# Changing a nanobody against a bacterial DUF3368 domain-containing protein

The target, a bacterial DUF3368 domain-containing protein: MWVINASPLILLGKLGRNDLLESLARQVIVPQAVFQEVAAGASGDAAMKEALNWASPRVQDDILIPPSILGWDLGAGESQVLAHCLAGGHRAVLDDGEARAAAKVHSVPLVGSLGVILRARKAGLIPAARPLVERLIECGSYLSADLVRKALHKVGE

The starting nanobody, numbered sequentially rather than by an antibody scheme: QVQLVETGGGLVQTGGSLRLSCKASGRTFRTYSMGWFRQAPGKERDFVAKISRRGRRTTYADSVKGRFTISRDNASNMVYLLMNNLKPEDTAVYYCAAALGSYSNLIGPEYFQYWGQGTQVTVSS

Structure prediction before any mutation:
């Protein structure tokens, strides 16, 4: 299963493409802490409210955070994503930052929002990655021009 | 529930330096990621820099990389933006902002819940 953090949930929700998560992962878990973080920012944002509607049936209760995670500069949602992945052997859906570094140190399998789009393209779920990647940037995701160029090249775009 | 007040804006010549400060009041300052945005006349509010809760990770807009440095002091509830080698294009109102939760990689203004009133920076040629 995949366990999703707030940023990829928000971004894929804003793209209207939560279906890509459903197609690539058999099941997606949304930790309660992640749901609460998205809810806290959702006032006046219809796309974030739709992301919450999609997330609601996928919410699982928060669990104990292992001490090895507590030392990282993570939010409550990010810590729960890693805790669930460690407990259940799941893949973390995390965008760049300290959470990805913590996942790597703990040998937790990763994918980011960009990675979801690239996997969807390689699986034939979308006809091209570039339009969705450009929309990620418009939605406020930080992606360096160099990272975007390298990622699109991997799928022949 | 954090209040943010920026200081340190002003007039500076091209090539000069300024240091902006942002004082945060509130019990949980260290739980927020902090950012700086800027807005030039007639333009939208643009991302400048962001710093993680403990200060270990920073993100910069490409236009300011190598010239600007964001830092924070959690003991004094302060966020700083050191701006070196200023250019006329850097002229804007600069805003301090705080992000609640794990939005650490999101840099759009819609992901920041608390904002200061802004401080003017003017770079003359």
């Amino acid at each position: 299963m995949w366990v999703i953090n707030a940023s990829p949930l928000i971004l894929l929700g804003k793209l209207g493409r939560n279906d890509l998560l459903e197609s690539l992962a058999r099941q997606v878990i949304v930790p309660q802490a992640v749901f609460q973080e998205v809810a806290a920012g959702a006032s006046g944002d219809a796309a974030m409210k739709e992301a919450l509607n999609w997330a609601s049936p996928r919410v699982q209760d928060d669990i104990l955070i292992p001490p090895s995670i507590l030392g990282w500069d993570l939010g409550a949602g990010e810590s729960q994503v890693l805790a669930h992945c460690l407990a259940g052997g799941h893949r973390a859906v995390l965008d760049d930052g300290e959470a990805r570094a913590a996942a790597k140190v703990h040998s937790v399998p990763l994918v980011g929002s960009l990675g979801v789009i690239l996997r969807a393209r390689k699986a034939g779920l979308i006809p091209a990655a570039r339009p969705l990647v450009e929309r990620l940037i418009e939605c406020g995701s930080y992606l360096s021009a160099d990272l975007v160029r390298k990622a699109l090249h991997k799928v022949g775009e | 529930q954090v209040q943010l007040v920026e200081t340190g804006g002003g007039l500076v010549q091209t090539g000069g330096s300024l240091r902006l400060s942002c004082k945060a009041s509130g019990r949980t300052f260290r739980t927020y990621s902090m950012g700086w945005f800027r807005q030039a006349p007639g333009k939208e509010r643009d991302f400048v820099a962001k710093i993680s809760r403990r200060g270990r990770r920073t993100t910069y807009a490409d236009s300011v990389k190598g010239r600007f440095t964001i830092s924070r002091d959690n003991a004094s509830n302060m966020v700083y933006l050191l701006m070196n080698n200023l250019k006329p294009e850097d002229t804007a109102v600069y805003y301090c902002a705080a992000a609640l939760g794990s939005y650490s990689n999101l840099i759009g203004p819609e992901y920041f819940q608390y904002w200061g009133q802004g401080t003017q920076v003017t770079v003359s040629s």

Every structure and every shift in binding described here is computed, not measured.

## 1. p.Arg54Tyr and p.Arg56Ser

Q: Assume p.Arg54Tyr and p.Arg56Ser are introduced into CDR2 of the starting design, our parent sequence. Is binding predicted to drop?

A: Yes, it is predicted to drop. Arg54 hydrogen-bonds to target Gly71 and Asp73, whereas tyrosine only rests against Asp73. Ser56 gains a hydrogen bond to Asp73, but removing two positive charges beside an acidic surface probably costs more.

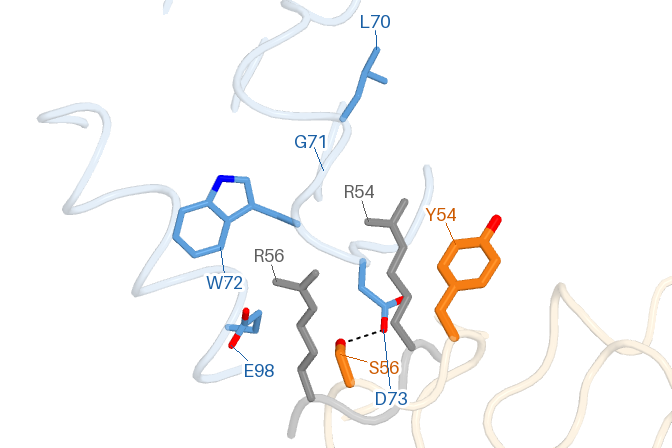
The p.Arg54Tyr and p.Arg56Ser changes near target Gly71, Asp73 and Glu98, with old side chains gray, new ones orange and target residues blue. In every panel, a dashed line is a polar contact in that particular model; the text follows the consensus of the predictions, so the two can differ.

## 2. p.Gly108Tyr and p.Tyr111Arg

Q: In which direction do p.Gly108Tyr and p.Tyr111Arg, in CDR3, push predicted binding?

A: Nowhere much, and the parent sequence stays. Tyr111 lies against target Ile10, Lys14, Cys139 and Gly140; arginine only grazes Gly140, and Tyr108 finds no lasting partner. The binder shifts and makes new CDR2 contacts around target Asp73, which may compensate.

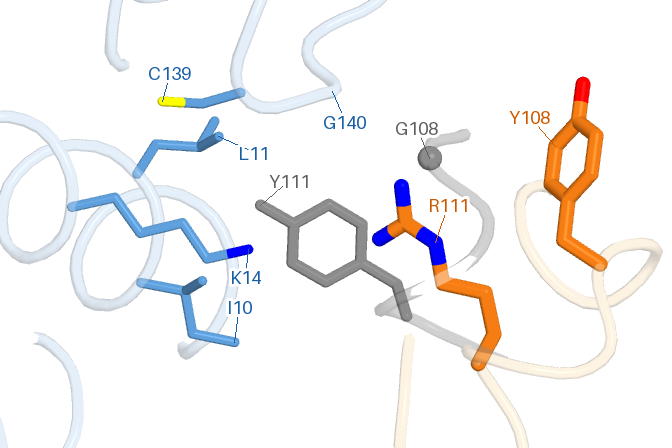
The p.Gly108Tyr and p.Tyr111Arg changes with target Ile10, Lys14, Cys139 and Gly140.

## 3. p.Arg57Lys and p.Ser102Lys

Q: Is my colleague right that p.Arg57Lys with p.Ser102Lys is predicted to bind more poorly than the parent sequence?

A: Yes, far more poorly, with no reliable bound arrangement. In the parent sequence, CDR2's Arg57 touches target Gly97, and CDR3's Ser102 hydrogen-bonds to target Asn5 and Glu37. Lysine may be too long for the serine's space, though either change could be responsible.

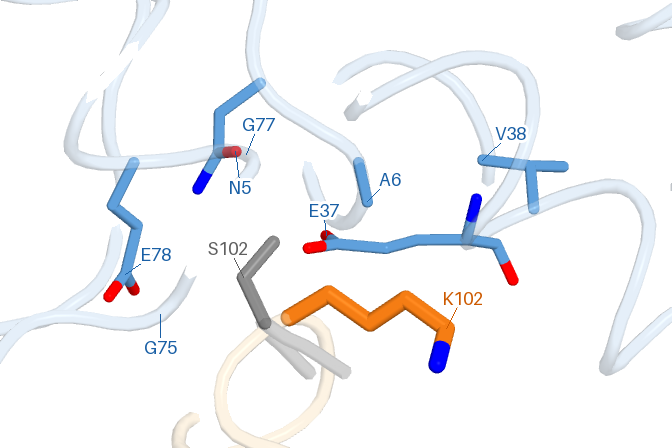
The p.Ser102Lys change among target Asn5, Glu37 and Glu78.

## 4. p.Thr59Val and p.Leu100Pro

Q: Suppose we introduce p.Thr59Val in CDR2 and p.Leu100Pro in CDR3. Is binding predicted to drop?

A: No, it is predicted to rise, and both changes enter the parent sequence. Valine keeps threonine's contact with target Tyr142, offering the ring a methyl in place of a hydroxyl. Leu100 brushes target Ala40, while proline brushes Glu37 and may stiffen the loop. Binder Ser104 now reaches target Asp95 and Asp96, although some hydrogen bonds disappear elsewhere. Neither change can take the credit alone.

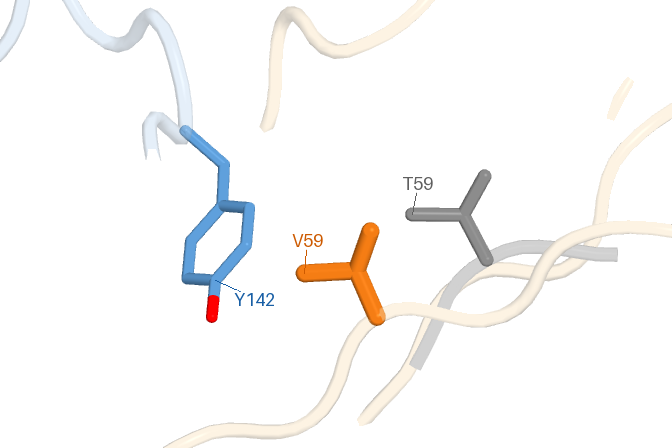
The p.Thr59Val change beside target Tyr142.

## 5. p.Arg57Lys and p.Tyr103Gly

Q: Which way do p.Arg57Lys and p.Tyr103Gly move predicted binding?

A: Sharply downward, so both are discarded. CDR3's Tyr103 covers Ala6 and Ile10 on a target helix, and glycine has no side chain to do that. Lys57 also loses arginine's light contact with target Asp96 and Gly97. Uncovering the nonpolar patch is a plausible cause.

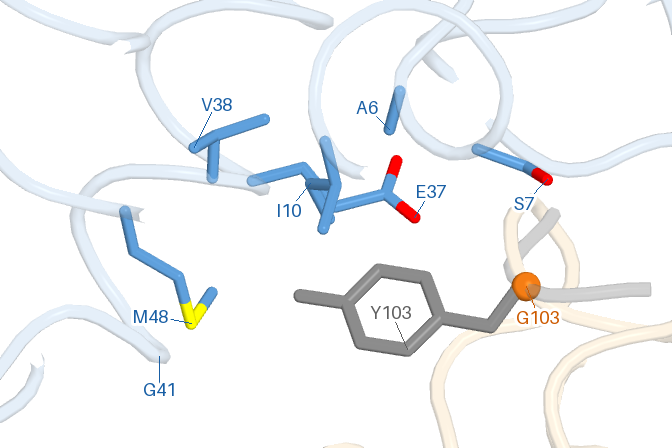
The p.Tyr103Gly change with target Ala6, Ser7, Ile10 and Glu37.

## 6. p.Ser102Gly and p.Leu106Tyr

Q: My colleague expects p.Ser102Gly with p.Leu106Tyr, both in CDR3, to weaken binding. Does the prediction agree?

A: Yes, and by a large margin; the parent sequence stands. Gly102 makes backbone hydrogen bonds to target Ser7 and Glu78 but loses serine's bond to Glu37. Leu106 nestles against target Ile10, Leu11 and Ser141; tyrosine keeps Leu11 and bonds to Ser7. The new polar contacts apparently cannot replace the original fit.

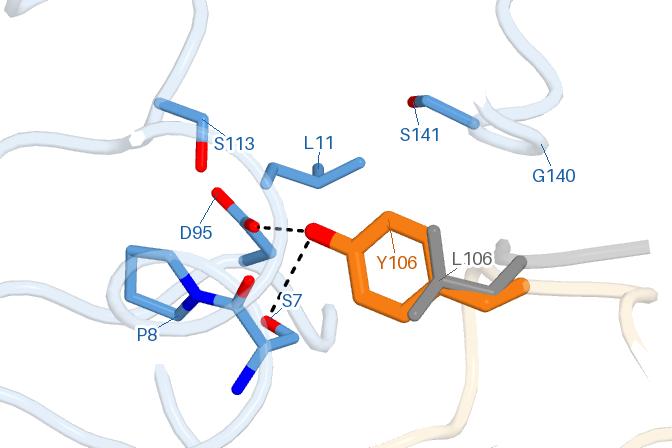
The p.Leu106Tyr change with target Ser7, Leu11 and Ser141.

## 7. p.Ile107Leu and p.Gln113Tyr

Q: Assume CDR3 receives p.Ile107Leu and p.Gln113Tyr. Is binding predicted to fall?

A: No, it is predicted to rise, and the parent sequence takes both changes. Leu107 preserves isoleucine's backbone bond to target Gly140 and its contact with Tyr142. Where Gln113 only skims the target, tyrosine lies on Ala40 and Gly41 and hydrogen-bonds to the Glu37 backbone. A flat ring suits such small helix residues, making it the likelier contributor. Binder Tyr111 also gains contacts with target Lys14 and Met48.

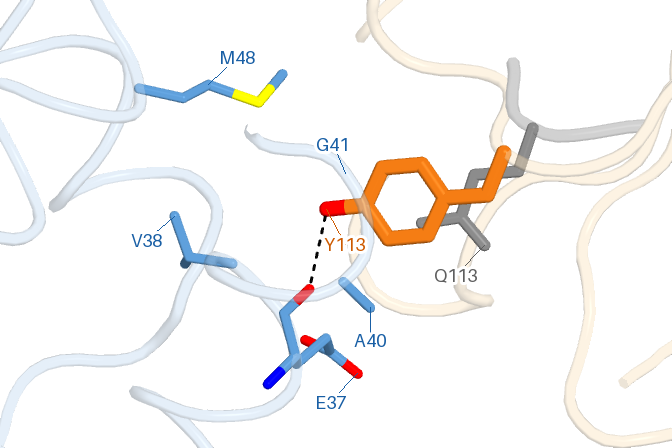
The p.Gln113Tyr change with target Glu37, Ala40 and Gly41.

## 8. p.Val59Thr and p.Ser104Gly

Q: In which direction do p.Val59Thr and p.Ser104Gly push predicted binding?

A: Downward, so neither is kept. Threonine still touches target Tyr142, as valine does, but Gly104 lacks the hydroxyl with which serine bonds to target Asp96. That loss is the more visible explanation, though the more polar residue at binder position 59 may contribute.

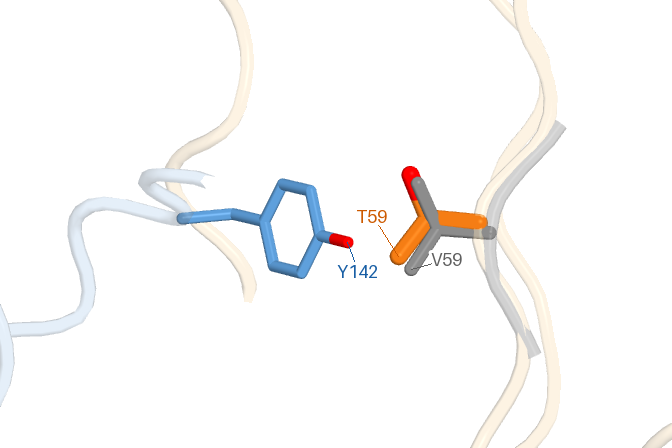
The p.Val59Thr change beside target Tyr142.

## 9. p.Arg53Thr and p.Tyr113Glu

Q: Is it true, as my colleague thinks, that p.Arg53Thr with p.Tyr113Glu has poorer predicted binding?

A: Yes, much poorer, and the variant is dropped. CDR2's Arg53 forms salt bridges with target Glu78 and Asp96; threonine instead hydrogen-bonds to Asp73 as the binder shifts. Glu113 retains only tyrosine's contact with target Ala40. Both changes make the binder more negative, which probably suits this acidic face badly.

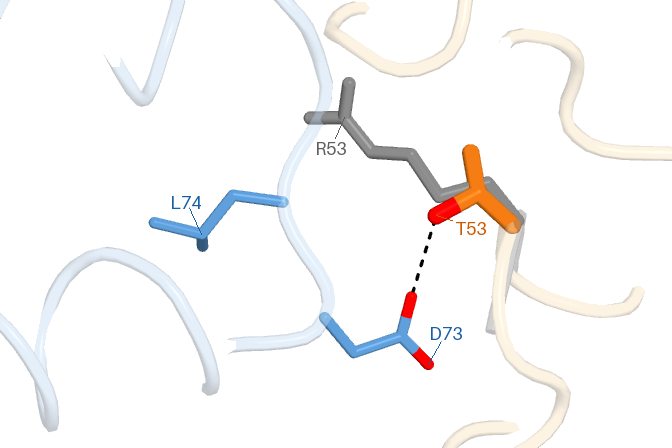
The p.Arg53Thr change near target Asp73 and Leu74, with the old binder laid onto the new pose.

## 10. p.Thr31Ser and p.Val59Thr

Q: Suppose p.Thr31Ser, in CDR1, accompanies p.Val59Thr. Is binding predicted to drop?

A: Yes, and the parent sequence is retained. Ser31 loses threonine's faint contact with target Asp73 and Leu74, and this time Thr59 does not hold Tyr142. Binder Arg30 and Arg53 each lose a salt bridge too. Two setbacks with Thr59 suggest that valine is preferable, although both involve a second change.

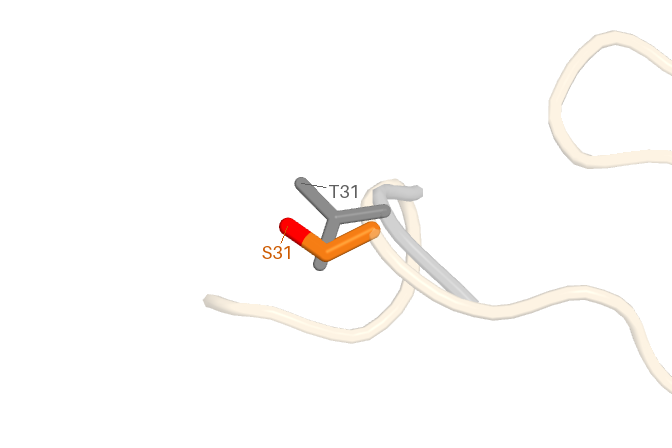
The p.Thr31Ser change, with the old binder laid onto the new pose and no target residue close enough to draw.

## 11. p.Arg53Thr and p.Ser102Lys

Q: Where do p.Arg53Thr and p.Ser102Lys send predicted binding?

A: Far downward, with no trustworthy placement on the target, so neither is adopted. Arg53 normally pairs with target Glu78 and Asp96, while Ser102 sits between Glu37 and Glu78. Those acids might seem to invite lysine, but this repeat of variant 3's result suggests that size matters more than charge here.

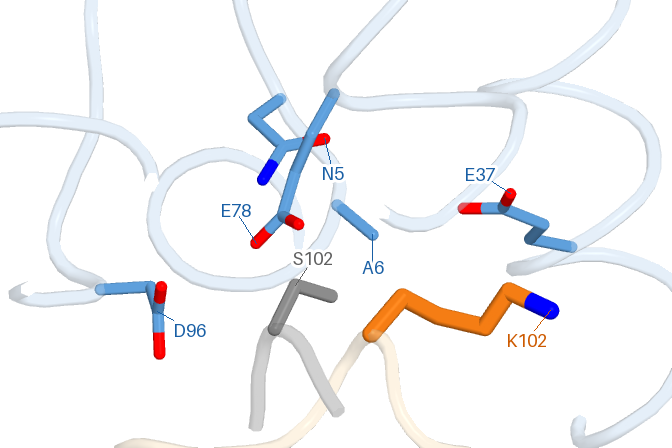
The p.Ser102Lys change with target Glu37, Glu78 and Asp96.

## 12. p.Tyr103Asn and p.Leu106Ile

Q: A colleague expects p.Tyr103Asn with p.Leu106Ile to bind more poorly. What does the prediction say?

A: It agrees emphatically, and the parent sequence stays. Small, polar Asn103 only skims target Ala6 and Ile10, which tyrosine covers. Ile106 keeps leucine's contact with target Leu11 but trades Ser141 for Ser7 and Ile10. As in variant 5, losing the ring is the likelier problem.

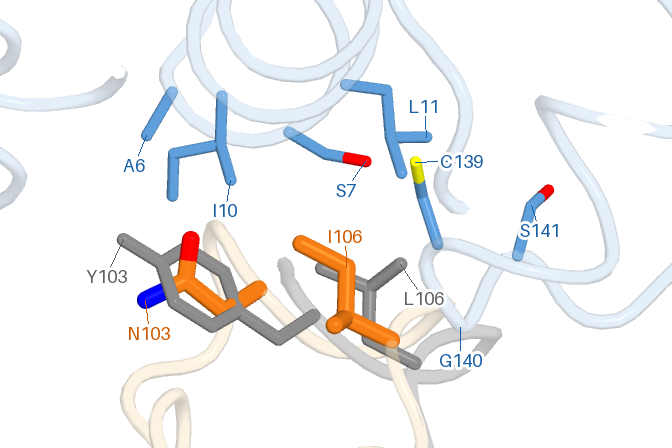
The p.Tyr103Asn and p.Leu106Ile changes with target Ala6, Ile10, Leu11 and Ser141.

## 13. p.Arg54Ile and p.Tyr113Gln

Q: Assume p.Arg54Ile and p.Tyr113Gln are introduced. Is binding predicted to weaken?

A: Yes, greatly, so both are set aside. Arg54 now forms a salt bridge with target Glu98 and bonds to the Trp72 backbone; uncharged isoleucine contacts Asp73 instead. Gln113 reaches target Ala40 but gives up tyrosine's hold on Glu37 and Gly41. Lost charge and lost ring packing may both count.

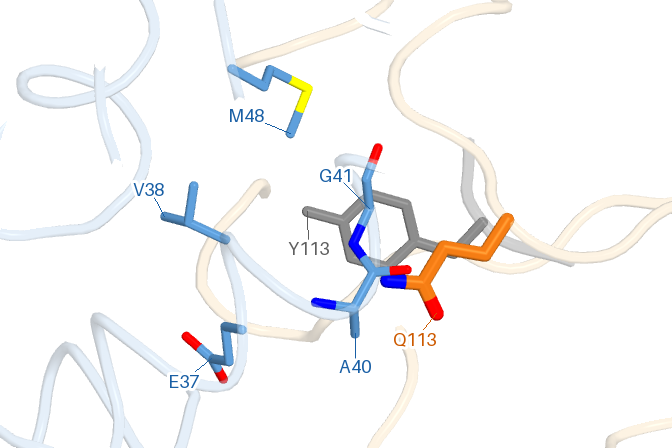
The p.Tyr113Gln change with target Glu37, Ala40 and Gly41.

## 14. p.Tyr111Asp and p.Tyr113Leu

Q: In which direction do p.Tyr111Asp and p.Tyr113Leu push predicted binding?

A: Steeply downward; no dependable complex emerges, and the parent sequence stands. Tyr111 normally lies on target Lys14 and Met48 and hydrogen-bonds to Lys14 and the Cys139 backbone. Aspartate could in principle pair with the lysine but offers little packing surface. Leu113, meanwhile, cannot make tyrosine's hydrogen bond to target Glu37.

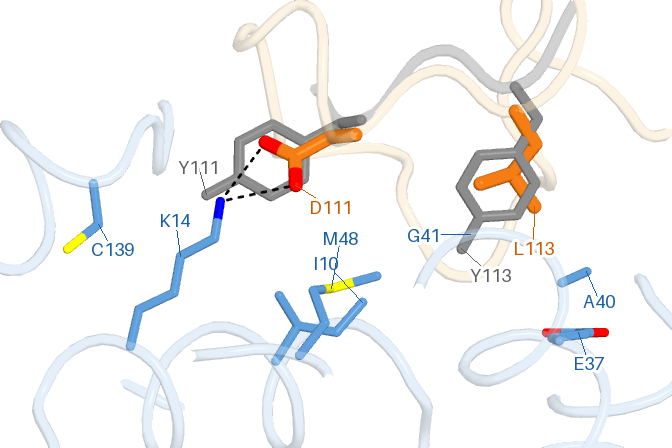
The p.Tyr111Asp and p.Tyr113Leu changes with target Lys14, Glu37, Met48 and Cys139.

## 15. p.Asn105Tyr and p.Tyr111Ala

Q: My colleague thinks p.Asn105Tyr with p.Tyr111Ala lowers predicted binding. Would you agree?

A: Yes, it falls a long way, and the variant is discarded. CDR3's Tyr105 preserves asparagine's bonds to the backbones of target Asp95 and Tyr142, while Ala111 loses all of tyrosine's steady contacts. That points toward position 111, though variant 2 shows that its ring can be lost in another sequence and pose.

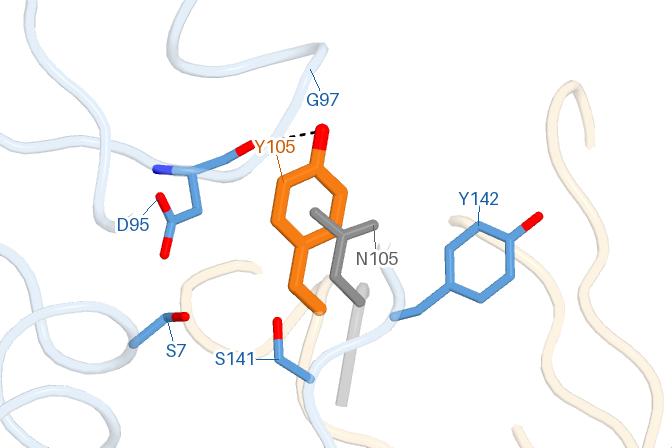
The p.Asn105Tyr change with target Asp95 and Tyr142.

## 16. p.Tyr111Phe and p.Tyr113Gln

Q: Suppose we pair p.Tyr111Phe with p.Tyr113Gln. Is binding predicted to drop?

A: Yes, so neither is carried forward. Phe111 still lies on target Lys14 and Met48 but, lacking a hydroxyl, loses tyrosine's hydrogen bonds. Gln113 keeps only target Gly41, and binder Glu110 loses its salt bridge to target Lys14. The retained ring may explain why this drop is milder than in variants 14 and 15.

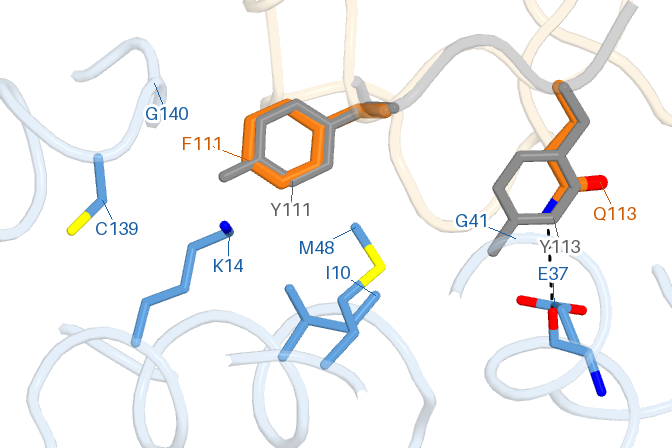
The p.Tyr111Phe and p.Tyr113Gln changes with target Lys14, Gly41, Met48 and Cys139.

## 17. p.Arg30Ser and p.Tyr103Phe

Q: Which way do p.Arg30Ser and p.Tyr103Phe push predicted binding?

A: It stays about level, and the parent sequence is kept. Phe103 covers target Ala6 and Ile10, as tyrosine does, and adds Glu37 and Val38, suggesting that the ring matters more than its hydroxyl. CDR1's Ser30 loses arginine's salt bridge to target Asp73. Binder Arg53 loses its salt bridges too, but new CDR2 hydrogen bonds may compensate.

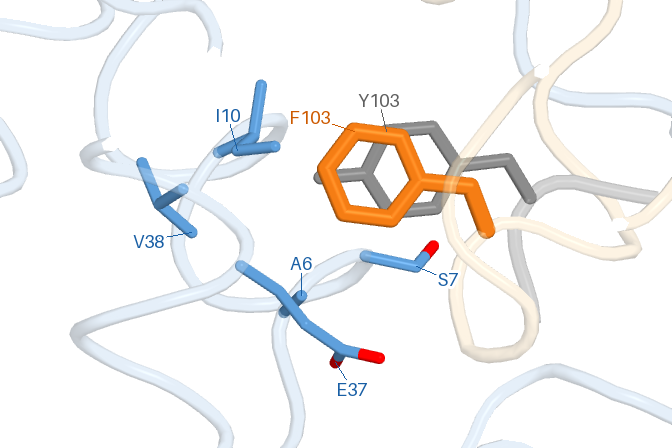
The p.Tyr103Phe change with target Ala6, Ile10, Glu37 and Val38.

## What the predictions favor

The best design is variant 7, carrying p.Thr59Val, p.Leu100Pro, p.Ile107Leu and p.Gln113Tyr. It is predicted to bind far better than the starting design, with moderate confidence in the modelled interface.

Its sequence: QVQLVETGGGLVQTGGSLRLSCKASGRTFRTYSMGWFRQAPGKERDFVAKISRRGRRTVYADSVKGRFTISRDNASNMVYLLMNNLKPEDTAVYYCAAAPGSYSNLLGPEYFYYWGQGTQVTVSS

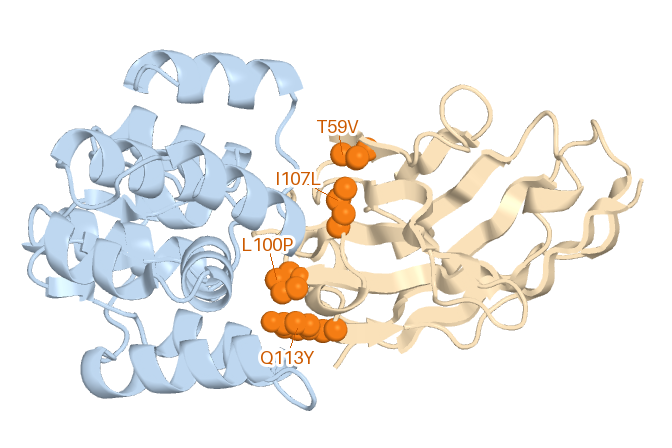
The final complex, with the target pale blue, the binder pale orange and side chains that differ from the start as orange spheres.

Because every variant pairs two changes, preferences at single positions are inferences. CDR3 carries most of the interface, and the predictions favor rings there: tyrosine or phenylalanine at 103 over target Ala6 and Ile10, tyrosine at 113 over Ala40 and Gly41, and, in this pose, tyrosine at 111 against Lys14 and Met48. They favor small, hydrogen-bonding serines at binder positions 102 and 104, facing target Glu37 and Asp96, and leucine at 106 against Leu11. Binder Asn105 and Leu107 hold the target's Gly140 to Tyr142 loop through backbone bonds, with Val59 alongside and Pro100 by target Glu37.

In CDR2, the predictions favor keeping the arginines, especially 53 and 54, opposite the target's acidic residues, although individual salt bridges come and go. They count against removing that positive charge, putting lysine at binder position 102, placing acids at 111 or 113, and shrinking the rings that cover the target's helices.